# Reading a nanobody interface on a DUF2202 protein

The target is a DUF2202 domain-containing protein, possibly just one domain of it. The binding site is almost entirely helical and mixes nonpolar patches with charged side chains.

Target sequence: MSESEIEALSLALDDEYKAWSVYDQVIADFGAVRPFTSIQQAEEKHIAALVTLFDRYGLSVPVNEWPGNVPSFDSLAEACEAGVQAEIENAALYDQLLGMADNRDVIQVFTSLQQASLTKHLPAFERCTR

Starting nanobody: EVQLLESGGGLVQPGGSLRLSCAASGRTLVITTQAWFRQAPGKERELVSEISLLGKTKYADSVKGRFTISRDNSKNTLYLQMNSLKPEDTAVYYCNADVAGLLLFSSYWGQGTLVTVSS

Folding the sequences together gives this model.
Amino acid sequence: MSESEIEALSLALDDEYKAWSVYDQVIADFGAVRPFTSIQQAEEKHIAALVTLFDRYGLSVPVNEWPGNVPSFDSLAEACEAGVQAEIENAALYDQLLGMADNRDVIQVFTSLQQASLTKHLPAFERCTR
Amino acid sequence: EVQLLESGGGLVQPGGSLRLSCAASGRTLVITTQAWFRQAPGKERELVSEISLLGKTKYADSVKGRFTISRDNSKNTLYLQMNSLKPEDTAVYYCNADVAGLLLFSSYWGQGTLVTVSS
Repeated sequence: MSESEIEALSLALDDEYKAWSVYDQVIADFGAVRPFTSIQQAEEKHIAALVTLFDRYGLSVPVNEWPGNVPSFDSLAEACEAGVQAEIENAALYDQLLGMADNRDVIQVFTSLQQASLTKHLPAFERCTR
Repeated sequence: EVQLLESGGGLVQPGGSLRLSCAASGRTLVITTQAWFRQAPGKERELVSEISLLGKTKYADSVKGRFTISRDNSKNTLYLQMNSLKPEDTAVYYCNADVAGLLLFSSYWGQGTLVTVSS
């Protein structure tokens, strides 16, 4: 696996860690409210898929350093808007990372995670901004 | 394949404590959500507690404050500390683990360990 592809895996995992941690902070502050609870569970699955790639290629899995280092929000409305922005940025990141991927299994995971952000998470957060 | 083996069940008086263990073995796969379920005679299996890949815990209302889920990833072992046990906690306790592939998940179950709370 090339150094470029290893960097792409690390950036993907870091972004999924960040999303999980931001949503965890929202749940801690406002309770177990949708869509944060269901999307956080989906982020766990995304993280598991990326960790599986790290394991497959004999790479050390970076630790999540985002807990305690993420913003908090004054209201659920602000949190929902942040969720929209985070999912847009996540999908845009995967466009860049797909240009760095060479292995079919990496491309498959990146594509699947990007589609989840665009087709499931983003619409869910958009609904909660109303 | 992942194999799960529970231990630590037994007979205990009301108000007592037990610690259940679940040792995972088999092929190296990414274990994600791990959980304890229980099934009392004549009842459906119910979730007792779970712990996510990143350590987020959840408890059934009936056990909250009395039971604590934890794990030791270096030993591939899941624990349930059960305090202030009541007769209604009597059940077979099952260990459950979700295992990730790339985009597929499988769920594995242990054989169960019996907990009896009786005076």

Nothing here was measured: every structure and outcome is a computed prediction. Residues are numbered sequentially along each chain, not by an antibody scheme. Mutations are always in the binder, and each round is compared with the baseline, the best design so far.

## The CDR2 and CDR3 contacts

Round 1. Binder Ser52, in CDR2, hydrogen-bonds to target Glu44. What does S52T do?

Prediction: Affinity is about the same, so the baseline keeps serine. Threonine preserves the hydrogen bond and also packs against Glu44. Either small hydroxyl side chain appears to serve.

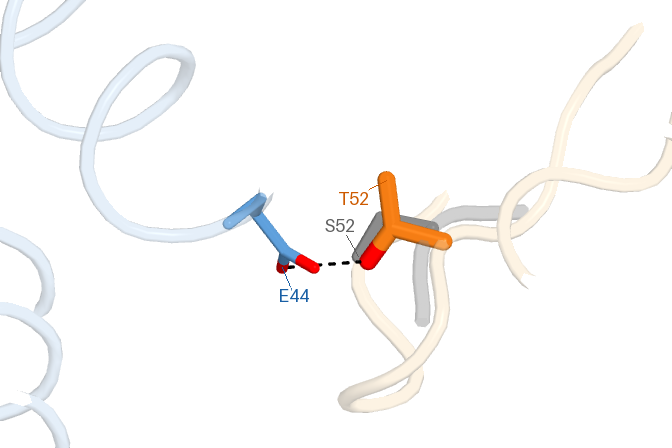
S52T beside target Glu44, with the old side chain gray, the new one orange and the target blue. Throughout, dashed lines are the polar contacts of just the one model drawn; the text follows the consensus of the predictions, so the two can differ.

Round 2. Binder Leu54, also in CDR2, rests against target Trp20 and Glu44. How does L54V fare?

Prediction: Affinity is much lower, and no reliable binding arrangement emerges. Valine is probably too short to fill the space beside the tryptophan ring.

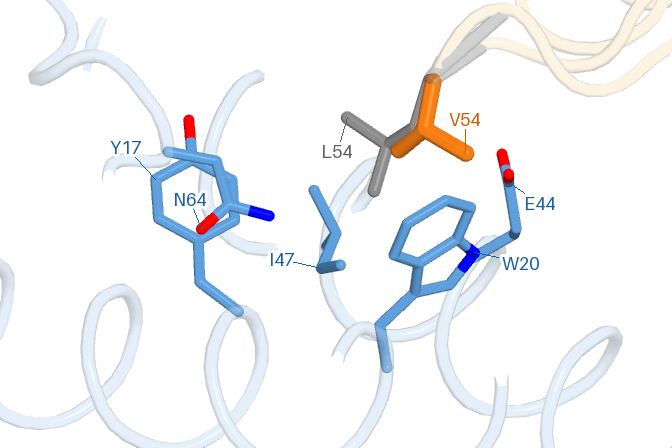
L54V overlaid on the baseline pose, near target Tyr17, Trp20, Glu44, Ile47 and Asn64.

Round 3. In CDR3, binder Leu103 lies against target Gln108 and Ser112. What follows from L103T?

Prediction: The variant has far lower affinity and cannot be placed with confidence. Although both neighbours are polar, leucine's larger nonpolar surface seems to matter.

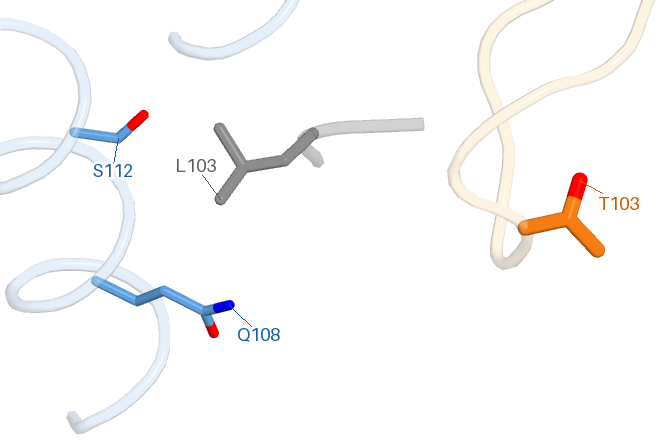
L103T overlaid on the baseline pose, beside target Gln108 and Ser112.

Round 4. Binder Leu54 touches target Trp20 and Glu44, while CDR3 Leu102 meets target Thr52, Leu53, Arg56 and Val109. What happens with L54I plus L102K?

Prediction: Much lower affinity results, with no dependable pose. Lysine would bring positive charge into a largely nonpolar patch beside Arg56, though the isoleucine may also contribute.

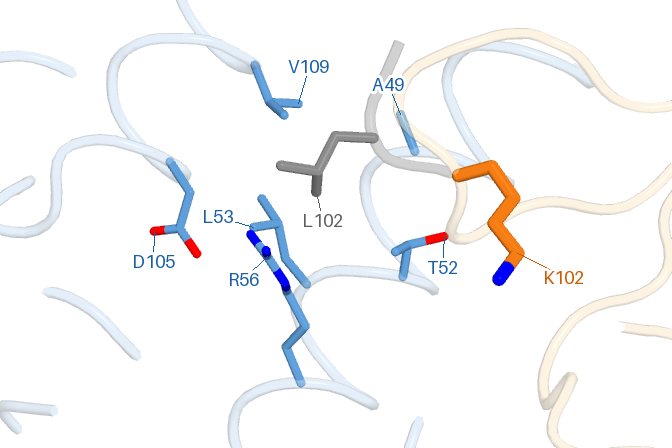
L102K overlaid on the baseline pose, among target Ala49, Thr52, Leu53, Arg56, Asp105 and Val109.

## The helix from Glu44 to Arg56

Round 5. Binder Thr32, in CDR1, only grazes target Ala48, and binder Ser52 bonds to target Glu44. What do T32N and S52T do together?

Prediction: Affinity is higher, and both mutations enter the baseline. Binder Asn32 brushes target Glu44 and Lys45, while binder Thr52 keeps the bond and adds packing. Binder Val30 gains contact with target Ala48, and binder Leu53 with target Ile47. Since S52T alone was neutral, the gain likely needs T32N, perhaps through a small repositioning of the loops.

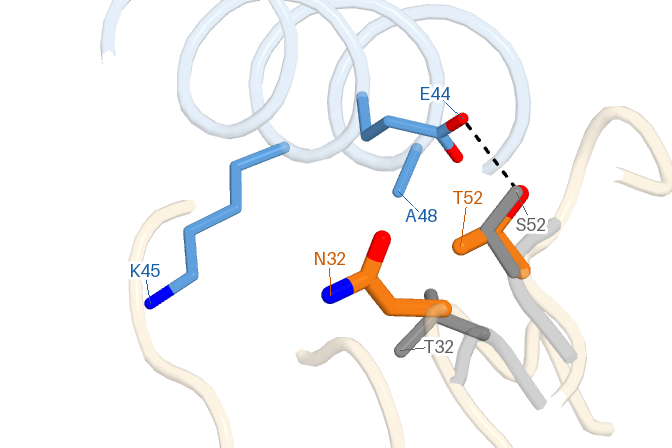
S52T and T32N with target Glu44, Lys45 and Ala48.

Round 6. In CDR3, binder Ala100 lightly touches target Ala48 and Thr52, and binder Leu102 contacts target Thr52, Leu53, Arg56, Asp105 and Val109. How does A100T with L102G compare?

Prediction: Affinity drops far lower, and the placement is uncertain. Glycine removes a well-surrounded side chain, a plausible cause, but the two effects cannot be separated.

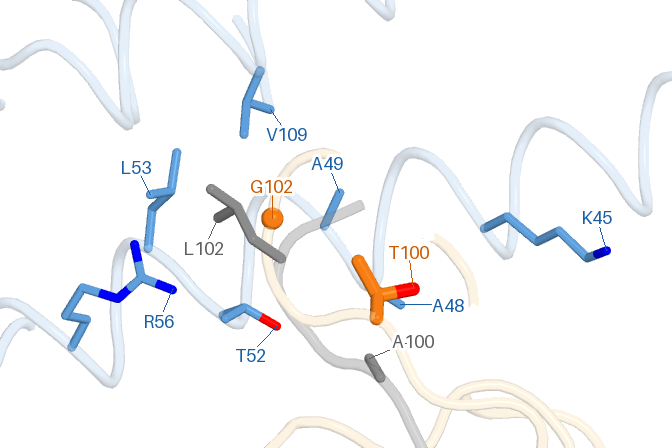
L102G and A100T near target Lys45, Ala48, Ala49, Thr52, Leu53, Arg56 and Val109.

Round 7. Binder Val30, in CDR1, sits on target Ala48, Val51 and Thr52, and binder Thr52 bonds to target Glu44. What about V30Q plus T52H?

Prediction: This pair gives much lower affinity and no credible pose. Glutamine may suit the nonpolar patch poorly, or histidine may crowd Glu44.

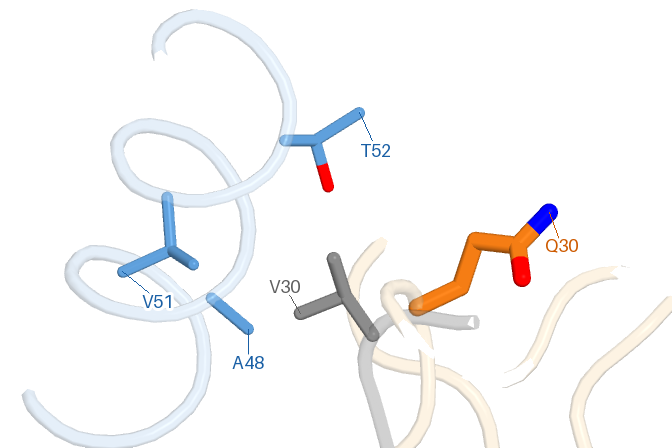
V30Q overlaid on the baseline pose, against target Ala48, Val51 and Thr52.

Round 8. What does T52H do alone, replacing the binder threonine that bonds to and packs against target Glu44?

Prediction: Affinity is again far lower, without a settled pose. The ring probably cannot fit where the hydroxyl sat. Histidine suffices for a large loss, so round 7 says little about V30Q.

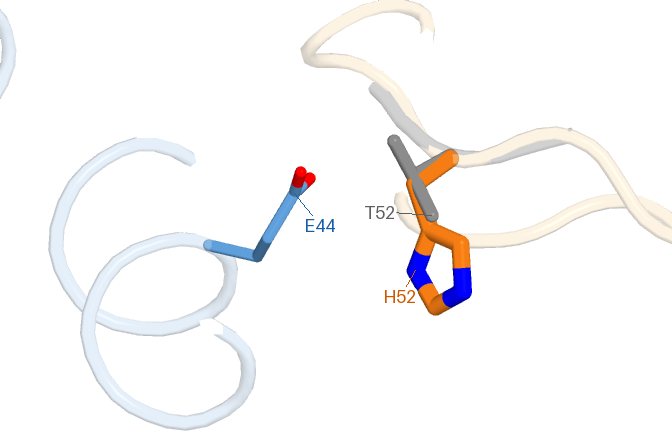
T52H overlaid on the baseline pose, beside target Glu44.

Round 9. Binder Leu102 touches target Arg56 as well as Thr52, Leu53, Asp105 and Val109. How does L102D fare?

Prediction: Aspartate makes affinity much lower, and no trustworthy complex forms. Any attraction to Arg56 is likely outweighed by lost packing and by burying a negative charge near Asp105.

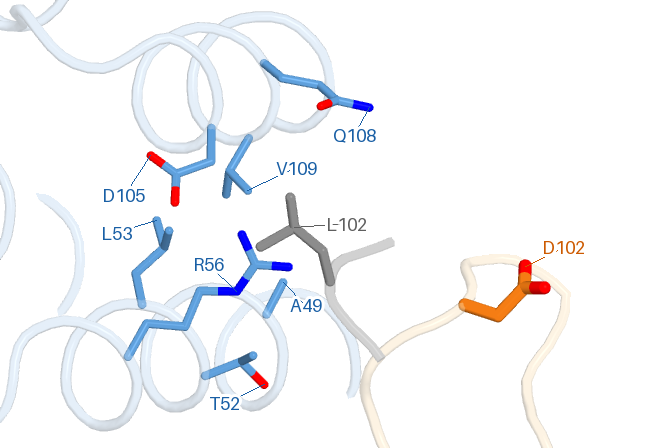
L102D overlaid on the baseline pose, among target Ala49, Thr52, Leu53, Arg56, Asp105, Gln108 and Val109.

Round 10. Binder Thr52 bonds to target Glu44, and binder Leu102 occupies the patch around target Leu53 and Val109. What comes of T52V with L102T?

Prediction: Affinity ends up far lower, with the pose unresolved. Valine has threonine's shape but no hydroxyl for Glu44, while threonine at 102 offers less nonpolar bulk. Either could be responsible.

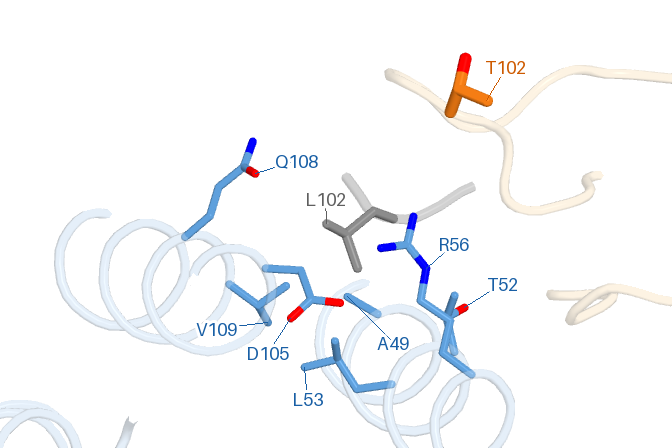
L102T overlaid on the baseline pose, near target Ala49, Thr52, Leu53, Arg56, Asp105, Gln108 and Val109.

## Around Trp20, Ile47 and Val51

Round 11. Binder Leu54 now lies against target Tyr17, Trp20 and Ile47. What does L54M change?

Prediction: Methionine gives higher affinity and joins the baseline. It keeps those contacts, reaches target Glu44 and Asn64, and makes a backbone hydrogen bond to Glu44. Binder Lys56 also settles against Trp20. A longer, flexible side chain seems to fill this pocket better, consistent with the loss for valine.

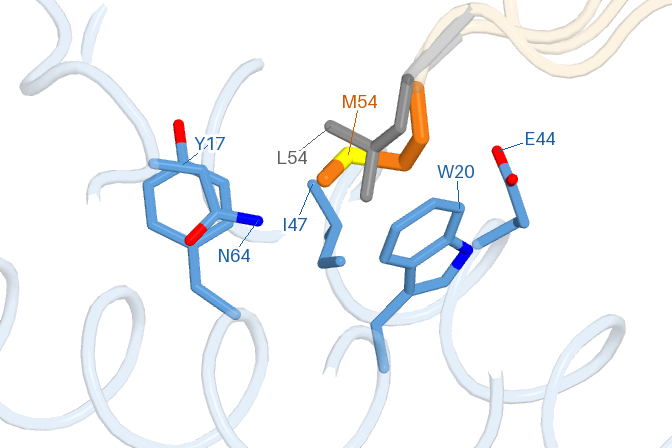
L54M among target Tyr17, Trp20, Glu44, Ile47 and Asn64.

Round 12. Binder Val30 covers target Ala48, Val51 and Thr52, and binder Leu53, in CDR2, touches target Ile47 and Ala48. How do V30F and L53V fare together?

Prediction: Affinity is much lower, and the binder finds no convincing position. Phenylalanine could be too bulky, or valine too short.

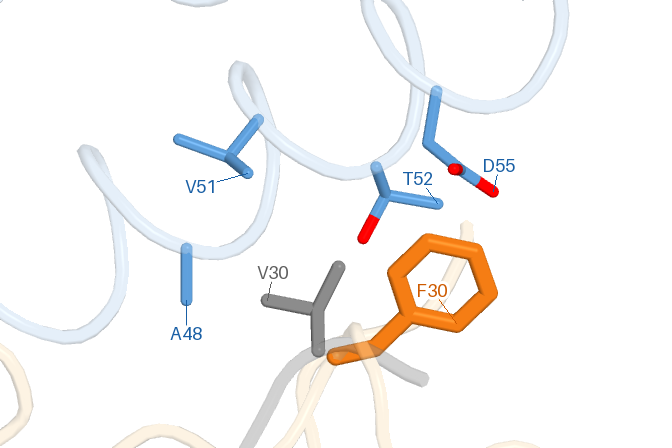
V30F near target Ala48, Val51, Thr52 and Asp55.

Round 13. Binder Leu29, in CDR1, has no consistent contact with the target. What is the effect of L29E?

Prediction: Far lower affinity follows. Glutamate makes no consistent contact either, and binder Leu103 loses touch with target Ser112. The contacts do not explain so large a loss; the leucine may support the loop's shape.

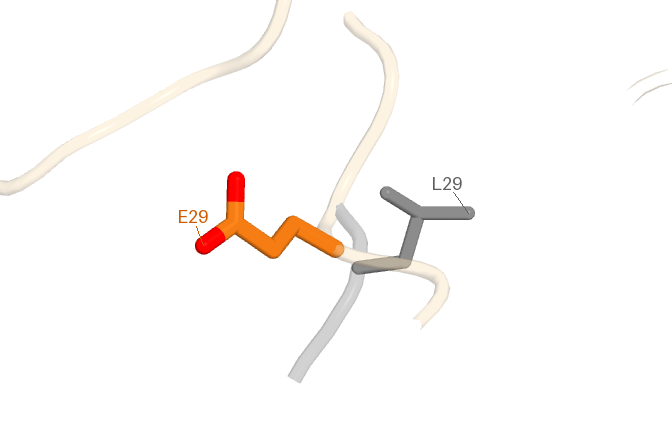
L29E, with no target residue close enough to draw.

## Glu44 and the neighbours of CDR3

Round 14. Binder Thr52 bonds to target Glu44, and binder Leu103 now touches target Gln108, Val109 and Ser112. What do T52N and L103I bring?

Prediction: Affinity is lower. Asparagine retains the bond and packing with Glu44, but isoleucine touches only Gln108. Binder Met54 loses both its interactions with Glu44, and binder Lys56 its packing on Trp20. Both regions appear to loosen, so neither mutation can be singled out.

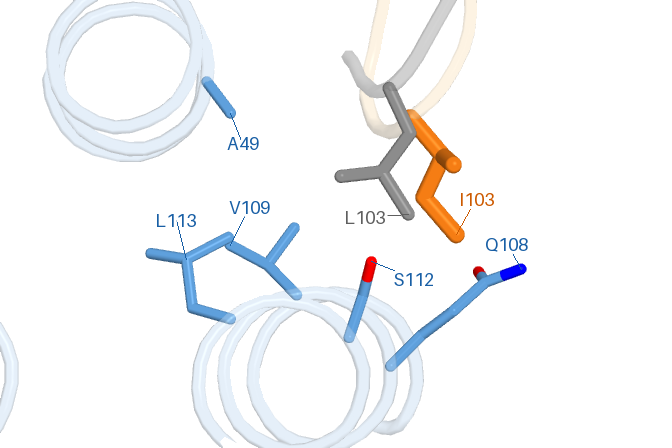
L103I near target Ala49, Gln108, Val109, Ser112 and Leu113.

Round 15. Binder Leu53 rests on target Ile47 and Ala48. What does L53V do by itself?

Prediction: Affinity falls much lower, with no reliable pose. One carbon fewer probably leaves too little side chain against the helix. This mutation could account for round 12, leaving the effect of V30F unknown.

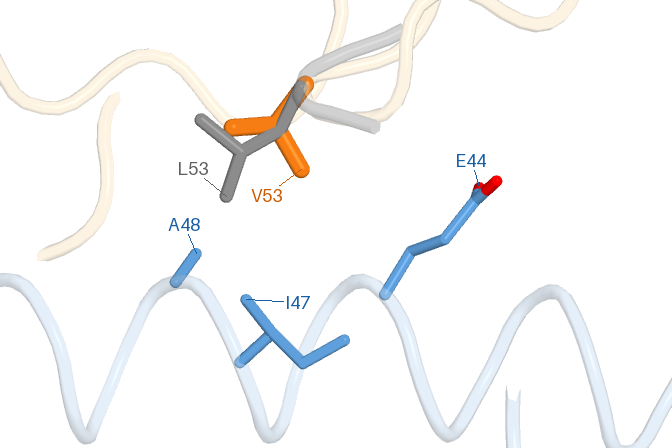
L53V beside target Glu44, Ile47 and Ala48.

Round 16. Binder Thr52 engages target Glu44, while binder Leu103 meets target Gln108, Val109 and Ser112. How does T52Y with L103I compare?

Prediction: The pair has far lower affinity and an uncertain placement. L103I still allowed a pose in round 14, which points toward tyrosine. Like histidine, its ring is probably too large here.

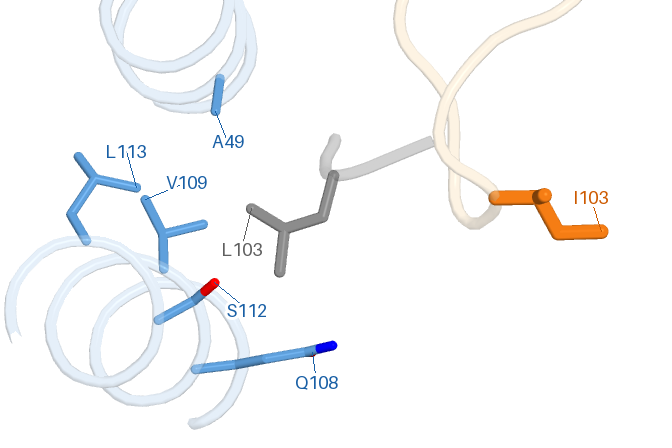
L103I overlaid on the baseline pose, near target Ala49, Gln108, Val109, Ser112 and Leu113.

Round 17. Binder Gly101, in CDR3, makes no lasting contact with the target. What happens with G101D?

Prediction: Affinity is much higher, and the baseline takes the mutation. Asp101 forms a salt bridge with target Arg56, and binder Leu102 gains a backbone hydrogen bond to target Thr52. Binder Leu103 moves from target Gln108, Val109 and Ser112 to Ala49 and Leu113. Unlike L102D, this adds a partner for the arginine while keeping the leucine, which likely explains the contrast.

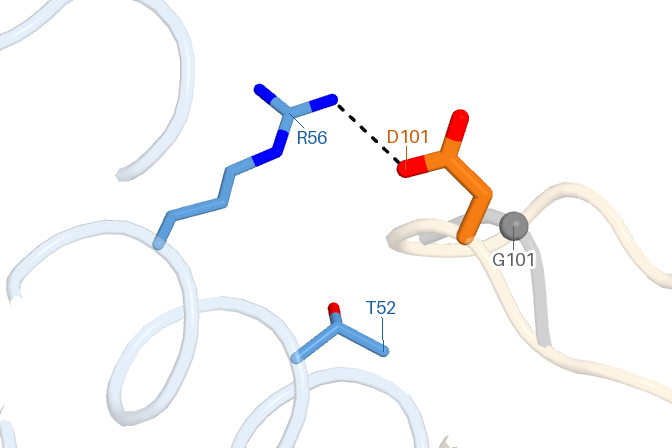
G101D with target Thr52 and Arg56.

Round 18. In CDR2, binder Leu53 touches target Ile47 and Ala48, while binder Thr57 has no regular target contact. What do L53I and T57I do?

Prediction: Higher affinity carries both into the baseline. Binder Ile53 packs against target Glu44 and Ala48, and Ile57 still makes no regular contact. Binder Lys56 gains packing on target Gln40, while Met54 loses its backbone bond to Glu44. Isoleucine keeps the bulk that valine lacked at 53, but either mutation could drive the gain.

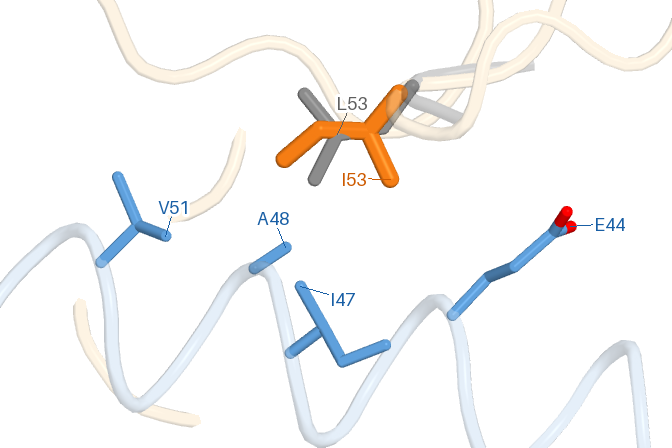
L53I beside target Glu44, Ile47, Ala48 and Val51.

## The whole interface

The best design carries T32N, S52T, L53I, L54M, T57I and G101D. Its predicted affinity is much higher than the starting nanobody's, and its interface is modelled with confidence.

Final nanobody: EVQLLESGGGLVQPGGSLRLSCAASGRTLVINTQAWFRQAPGKERELVSEITIMGKIKYADSVKGRFTISRDNSKNTLYLQMNSLKPEDTAVYYCNADVADLLLFSSYWGQGTLVTVSS

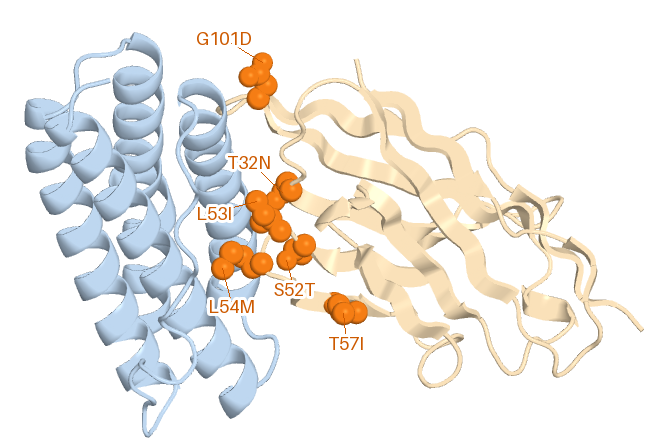
The final complex, with the target pale blue, the binder pale orange and side chains that differ from the start as orange spheres.

In CDR2, the predictions favor a small hydroxyl side chain at binder position 52 for target Glu44, leucine or isoleucine at 53 against target Ala48, and methionine at 54 in the pocket by target Tyr17, Trp20 and Ile47. In CDR3, they favor aspartate at 101 for target Arg56, leucine at 102 against target Leu53 and Val109, and leucine at 103 by target Ala49 and Leu113.

Other binder contacts were never changed alone: Val30 on target Ala48, Val51 and Thr52, Phe105 on target Lys45 and Ala48, and Lys56, which pairs with target Asp24 and hydrogen-bonds to Gln40.

The predictions argue against rings at binder position 52, valine at 53 or 54, aspartate at 102, threonine at 103 and glutamate at 29. Overall, they favor keeping the nonpolar contacts well filled and adding complementary charge beside them.